A nanobody against a DUF982 protein from Mesorhizobium alhagi

The surface this nanobody covered was largely helical, with exposed valine, leucine and tyrosine side chains set among charged residues. Neighboring loops and the start of the chain completed the patch. It belongs to a DUF982 domain-containing protein from Mesorhizobium alhagi, and the sequence used may represent a single domain. All structures and binding effects described here were predicted by computation, and none was measured.

Target sequence: MATLEDRPFDQGVCVHGLRAGDVCNISSAREAAEWLVYEWPAETKNSDKARDARQACLAALEGAGETEDARLAFRAAAKEAGIFIGDVDRVPARDMKRKR

Starting nanobody: QVQLVESGGGSVQAGGSLRLSCAASGYTSSIKIMGWFRQAPGKEREGVAALDTGSGSTYYADSVKGRFTVSLDNAKNTVYLQMNSLKPEDTALYYCAAAIFARYLSIDETRYFYWGQGTQVTVSA

Structure prediction before any mutation:
């Protein structure tokens, strides 16, 4: 049965959450999409960039779009929303007892 | 890709009933919430009802509570909106939508990733 599989980013995008002190390294298209849905500031939630980021993340999850395009769209939306902190160098995720 | 196709729209006099259907196809196992939205001419699109496809839990906008009922036929991947006691202000283009996250059951449209084309409902005074 076809399902949406997660797509890891090559470089994480660190962002603030809605609550003071909340910080998260967003490291995949699924994490980015979920953050856009549940943790996005109300002032920019309906912006074109937020919409584009949600669609780019969905396209990546469907295998129909590039994962880097989703990362860049999310990053741009996060900058617009004022929650972008910085890019995070990739932790070697595959060294962590990877079972794919 | 998920495809959503609405049907069942039409014209009815105030006080009447209509039943809308939304058939889902494609990656349907990824759908966690089905929602109904509507947009009247010149107005913003608004949430009407939502259903969690796993638990069967439902949520309704205050303007339709007690009049509208959302339900799911799992075997057909089809969600329904039963609309009773219709009023002229219910006139709108009705959209079916699907969300892939189920943290909260919600009628906030930004939580919905897949959208149908809409079906028109017209309620005459």
């Amino acid at each position: 049965m076809a399902t949406l599989e997660d797509r890891p980013f090559d470089q994480g995008v660190c962002v603030h959450g809605l609550r003071a002190g909340d910080v998260c390294n967003i490291s995949s298209a699924r994490e980015a999409a979920e953050w856009l849905v549940y943790e996005w500031p109300a002032e920019t939630k309906n912006s074109d960039k937020a919409r584009d980021a949600r669609q780019a993340c969905l396209a990546a999850l469907e295998g129909a779009g590039e994962t880097e395009d989703a990362r860049l769209a999310f990053r741009a939306a996060a900058k617009e929303a004022g929650i972008f902190i910085g890019d995070v160098d990739r932790v070697p995720a595959r060294d962590m007892k990877r079972k794919r | 890709q998920v495809q959503l196709v609405e049907s069942g729209g039409g014209s009815v006099q105030a006080g009447g009933s209509l039943r809308l259907s939304c058939a889902a196809s494609g990656y349907t196992s990824s759908i966690k919430i089905m929602g109904w939205f509507r947009q009247a001419p010149g107005k913003e699109r608004e949430g009407v009802a939502a259903l969690d496809t796993g638990s069967g839990s439902t949520y309704y906008a205050d303007s339709v509570k007690g009049r509208f009922t959302v339900s799911l036929d799992n075997a057909k991947n089809t969600v329904y909106l039963q609309m009773n006691s219709l009023k002229p202000e219910d006139t709108a283009l009705y959209y079916c939508a699907a969300a892939i996250f189920a943290r909260y059951l919600s009628i906030d449209e930004t939580r919905y990733f897949y959208w149908g084309q809409g079906t028109q409902v017209t309620v005459s005074a």

Numbering runs sequentially along each chain rather than following an antibody scheme. In the starting model, the binder's CDR3 loop lay across the target's helices, while CDR1 met the N-terminal segment. Each variant carried one substitution and was compared with the reference, meaning the best design up to that point, initially the starting nanobody.

(1) I100->M, in CDR3, ranked far worse than the reference. The isoleucine had rested against target L4, but with methionine the binder could not be placed reliably. Both side chains are hydrophobic, so the position may have depended on the compact, branched shape of isoleucine, which the longer and more flexible methionine lacks.

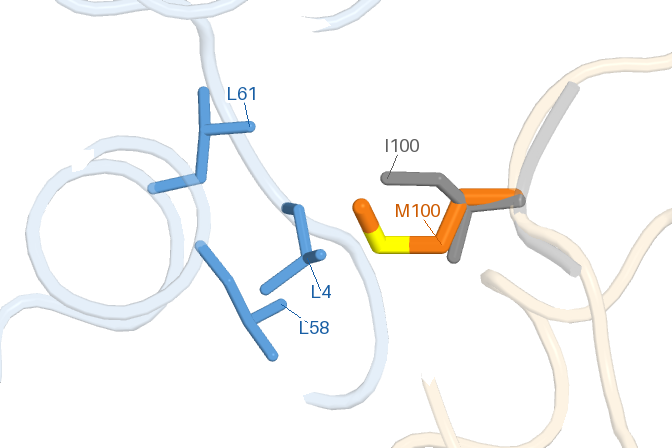
Binder I100->M beside target L4, L58 and L61, with the old side chain in gray, the new one in orange and target residues in blue. Only one of the repeated predictions is pictured each time, with dashes for its possible hydrogen bonds; the text goes by what most predictions agree on, which may be fewer bonds.

(2) F101->R, at the next CDR3 position, was predicted to destabilize the complex severely. The phenylalanine had nestled among target R30, A33, E34, V37 and Y38, with a backbone hydrogen bond to Y38. The variant gave no dependable binding geometry. Arginine could in principle pair with E34, but that possibility apparently did not make up for losing a broad, nonpolar ring.

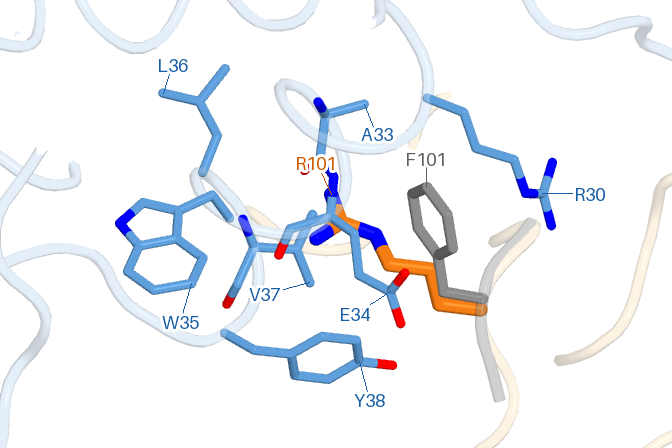
Binder F101->R, laid onto the earlier design's pose, with target R30, A33, E34, V37 and Y38.

(3) Y114->R, at the end of CDR3, underperformed by a wide margin in silico. The tyrosine had leaned on target L58 and hydrogen-bonded to E62. Arginine's contacts remained unknown because the modelled complex was uncertain. A ring tipped with a hydroxyl probably suited this pairing of leucine and glutamate better than a flexible, positive side chain.

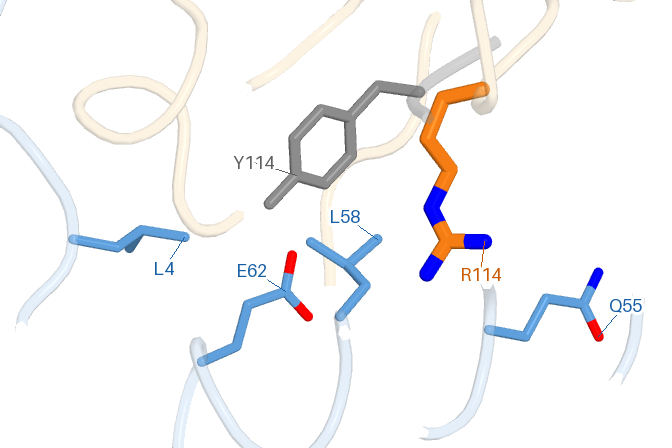
Binder Y114->R near target L4, Q55, L58 and E62.

(4) The CDR3 substitution T110->D ranked worse. Threonine had packed against target R54, whereas aspartate lay against K45 and formed a salt bridge with it. In the reference, K45 already had a partner in binder D108. A further acid may therefore have added little while giving up the R54 contact and crowding negative charge into the loop.

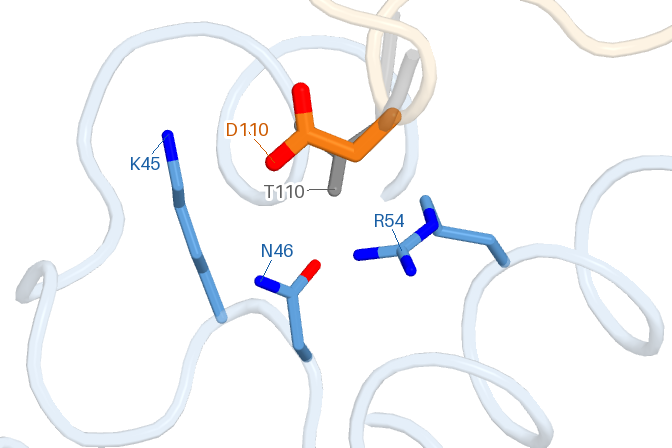
Binder T110->D with target K45, N46 and R54.

(5) With R103->Y in CDR3, the complex was predicted to be much less stable. The arginine had formed salt bridges with target E34 and E39, lain against Y38 and made a backbone hydrogen bond to that tyrosine. No trustworthy arrangement emerged for the variant. An aromatic ring offers packing surface but no positive charge, which the glutamates probably required.

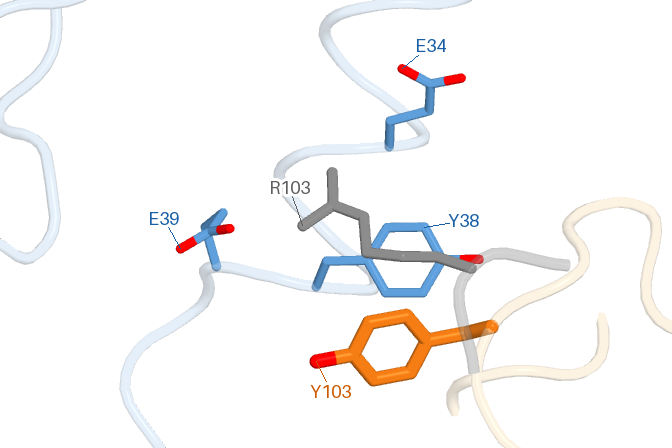
Binder R103->Y beside target E34, Y38 and E39.

(6) F101->L ranked far below the reference. Where phenylalanine had fitted along the target helix from R30 to Y38, leucine left the binder's placement unresolved. Together with the arginine variant, this suggested that the site favored the size and flat face of the ring, and that hydrophobicity alone was insufficient.

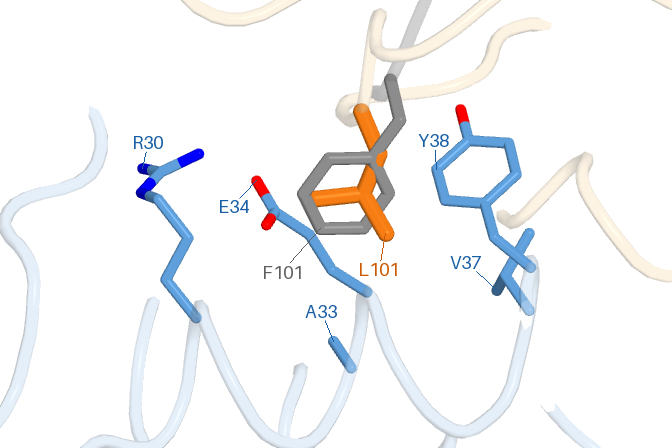
Binder F101->L among target R30, A33, E34, V37 and Y38.

(7) I100->L underperformed in silico. Leucine touched target L4 just as isoleucine had, so the contacts did not explain the loss. Neither leucine nor methionine branches at the carbon next to the backbone, and that feature of isoleucine may have helped hold CDR3 in shape.

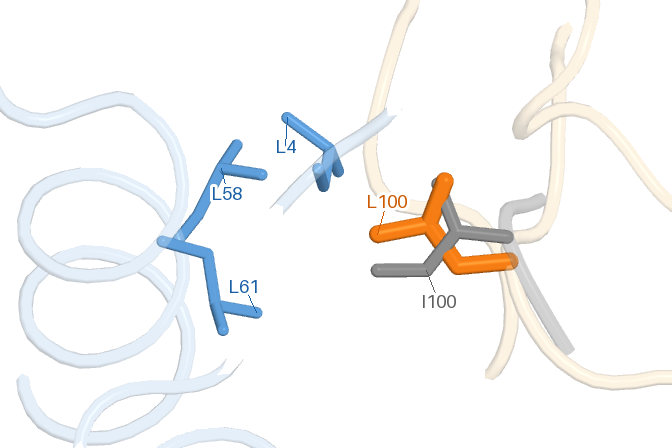
Binder I100->L near target L4, L58 and L61.

(8) R103->G was predicted to destabilize the complex greatly. Glycine removed the side chain that had reached target E34 and E39 and covered Y38, and the model settled on no clear binding mode. Added backbone flexibility may have compounded the loss of charge and packing.

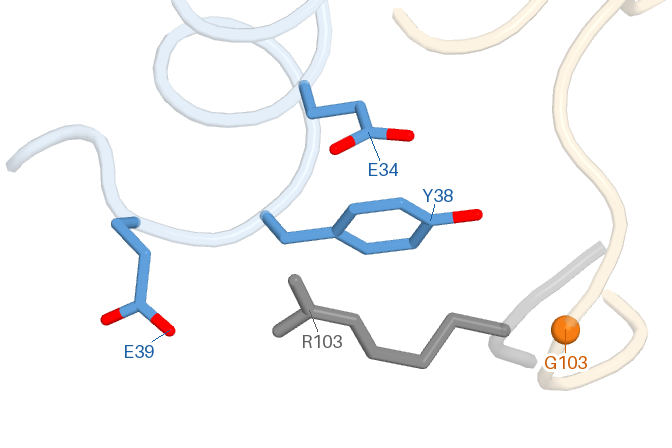
Binder R103->G with target E34, Y38 and E39.

(9) In CDR1, Y27->R ranked about level with the reference. Tyrosine had sat against target A2 and L4, while arginine only grazed L4, L61 and E62. Since looser contact carried no evident cost, this ring probably contributed little. The reference kept its tyrosine.

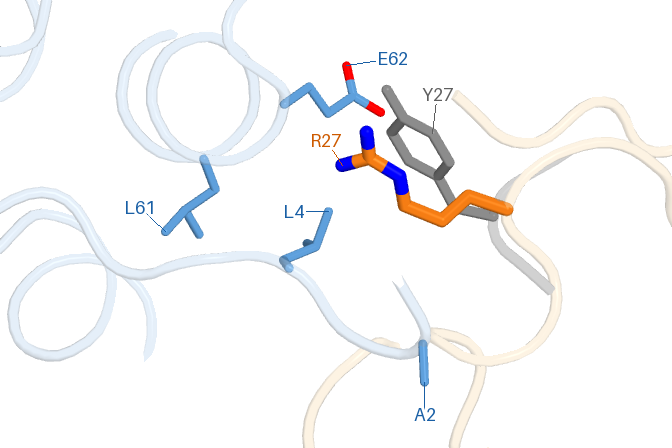
Binder Y27->R near target A2, L4, L61 and E62.

(10) S29->Y, also in CDR1, left predicted stability essentially unchanged and was not carried forward. Serine had no consistent target partner, and tyrosine reached M1 and T3. Chain ends are often mobile, which may be why covering more of this one brought no benefit.

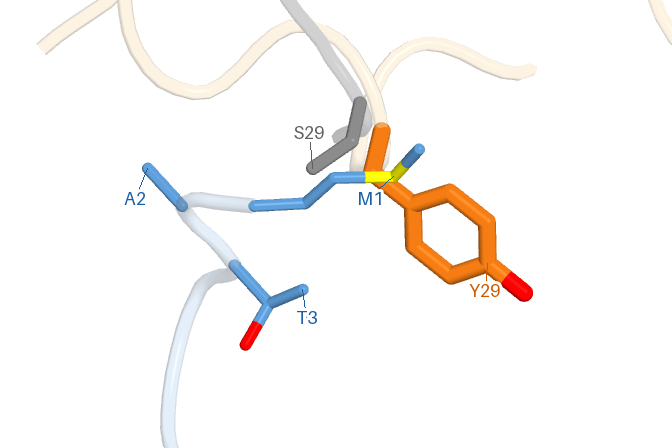
Binder S29->Y beside target M1, A2 and T3.

(11) R103->I underperformed heavily in silico. Isoleucine could not reproduce arginine's salt bridges to target E34 and E39, and the prediction was too uncertain to show whether it still met Y38. Aromatic, minimal and aliphatic replacements had now all fared similarly, pointing to arginine's charge and reach as the likely requirement.

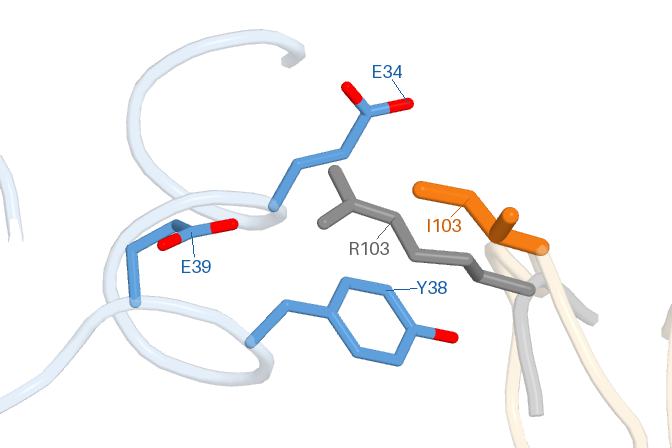
Binder R103->I near target E34, Y38 and E39.

(12) R111->M, in CDR3, outperformed the starting design in silico and became the new reference. The arginine had lain against target V37 and Y38 without forming a salt bridge, and methionine kept the V37 contact. A long, neutral side chain plausibly covered this nonpolar spot without the cost of partly burying a charge, and may also have eased repulsion from target K45.

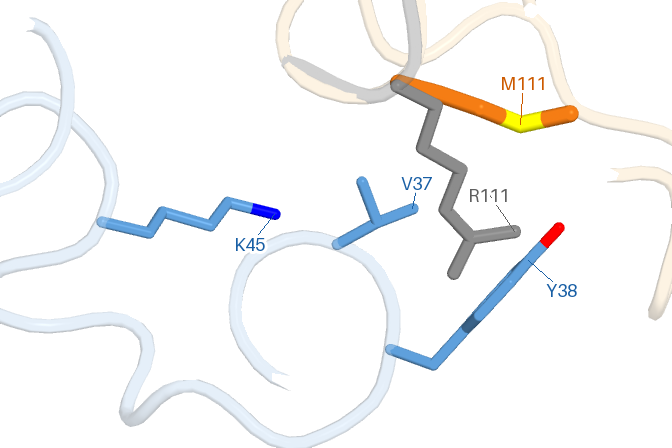
Binder R111->M with target V37, Y38 and K45.

(13) T110->V, added to the M111 design, was predicted to stabilize the complex further, so the reference now carried both substitutions. Valine packed against target R54, as threonine had. The two are similar in shape, but valine has a methyl in place of the hydroxyl. Given the poorer result with aspartate, the position seemed to favor nonpolar contact, perhaps with the hydrocarbon stem of R54.

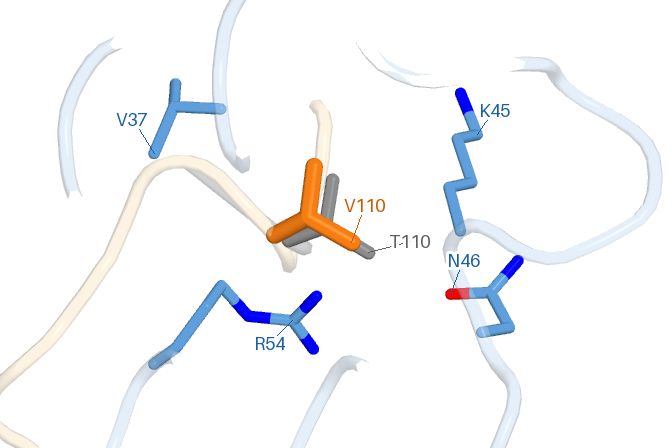
Binder T110->V among target V37, K45, N46 and R54.

(14) A102->D, in CDR3, ranked about the same as the updated reference and was not retained. Alanine and aspartate each only brushed target Y38. Although it lay between the sensitive binder residues F101 and R103, this side chain appeared to play little part in the interface.

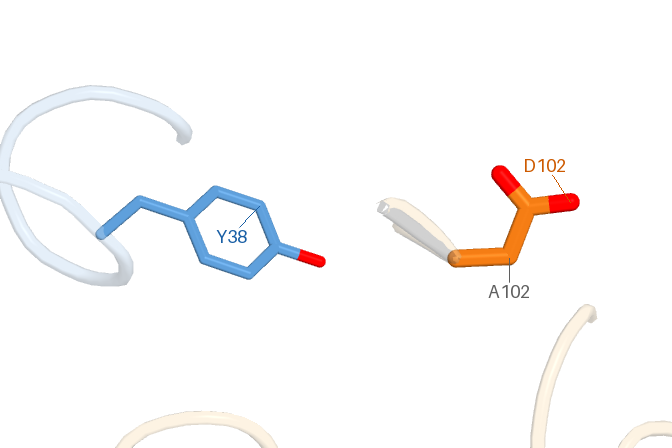
Binder A102->D beside target Y38.

(15) S29->D made no appreciable difference in silico, and serine stayed. In the current reference it skimmed target M1, A2 and T3, whereas aspartate settled against A2. Neither an aromatic ring nor an acid had shifted the ranking here, suggesting a tolerant position at the rim of the site.

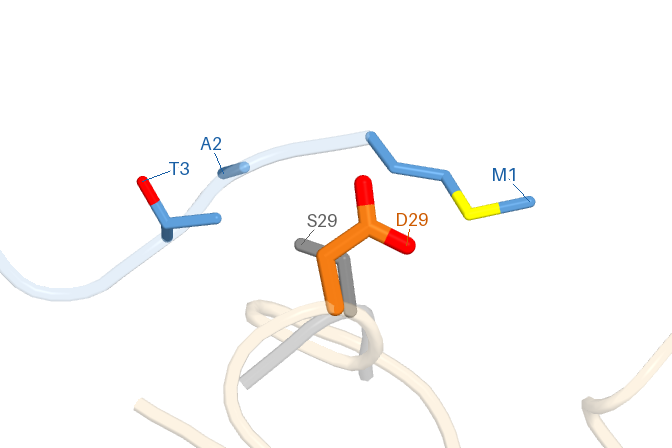
Binder S29->D near target M1, A2 and T3.

(16) The CDR3 substitution F113->W ranked far worse. Phenylalanine had fitted among target A33, V37, R54 and L58, and tryptophan met the same residues, so the contacts alone did not account for the drop. The larger ring, with its polar NH, may have fitted poorly in a space that suited phenylalanine.

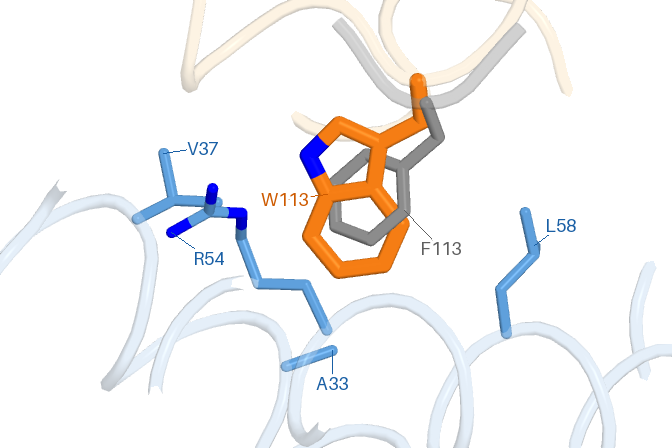
Binder F113->W among target A33, V37, R54 and L58.

The best design overall was variant 13, combining R111->M and T110->V. It ranked far better than the starting nanobody, and its interface was predicted with confidence. In that model, binder M111 touched target Y38 as well as V37.

Final nanobody: QVQLVESGGGSVQAGGSLRLSCAASGYTSSIKIMGWFRQAPGKEREGVAALDTGSGSTYYADSVKGRFTVSLDNAKNTVYLQMNSLKPEDTALYYCAAAIFARYLSIDEVMYFYWGQGTQVTVSA

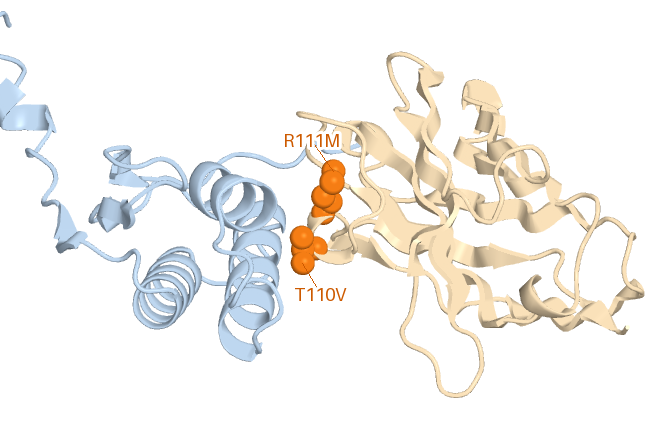
The whole final complex, with the target in pale blue, the binder in pale orange and the side chains from T110->V and R111->M as orange spheres.

For this target, the predictions favored an interface carried by CDR3. They preferred phenylalanine at binder position 101, along the target helix bearing A33 and Y38, and at 113, between target V37 and L58. They also favored binder R103 for pairing with target E34 and E39, Y114 for target L58 and E62, and the branched I100 against target L4. The gains came from nonpolar side chains at existing contacts: valine at 110 against target R54, and methionine at 111 over target V37.

The predictions argued against removing the charge at binder position 103, placing an acid at 110, or trading the rings at 101 and 114 for arginine. Even conservative substitutions at 100, 101 and 113 were costly. Binder positions 27, 29 and 102 tolerated the changes tried but gained nothing from them. A new contact alone, even a salt bridge, did not guarantee a better predicted binder, and the fit of each side chain to its own patch appeared to matter more.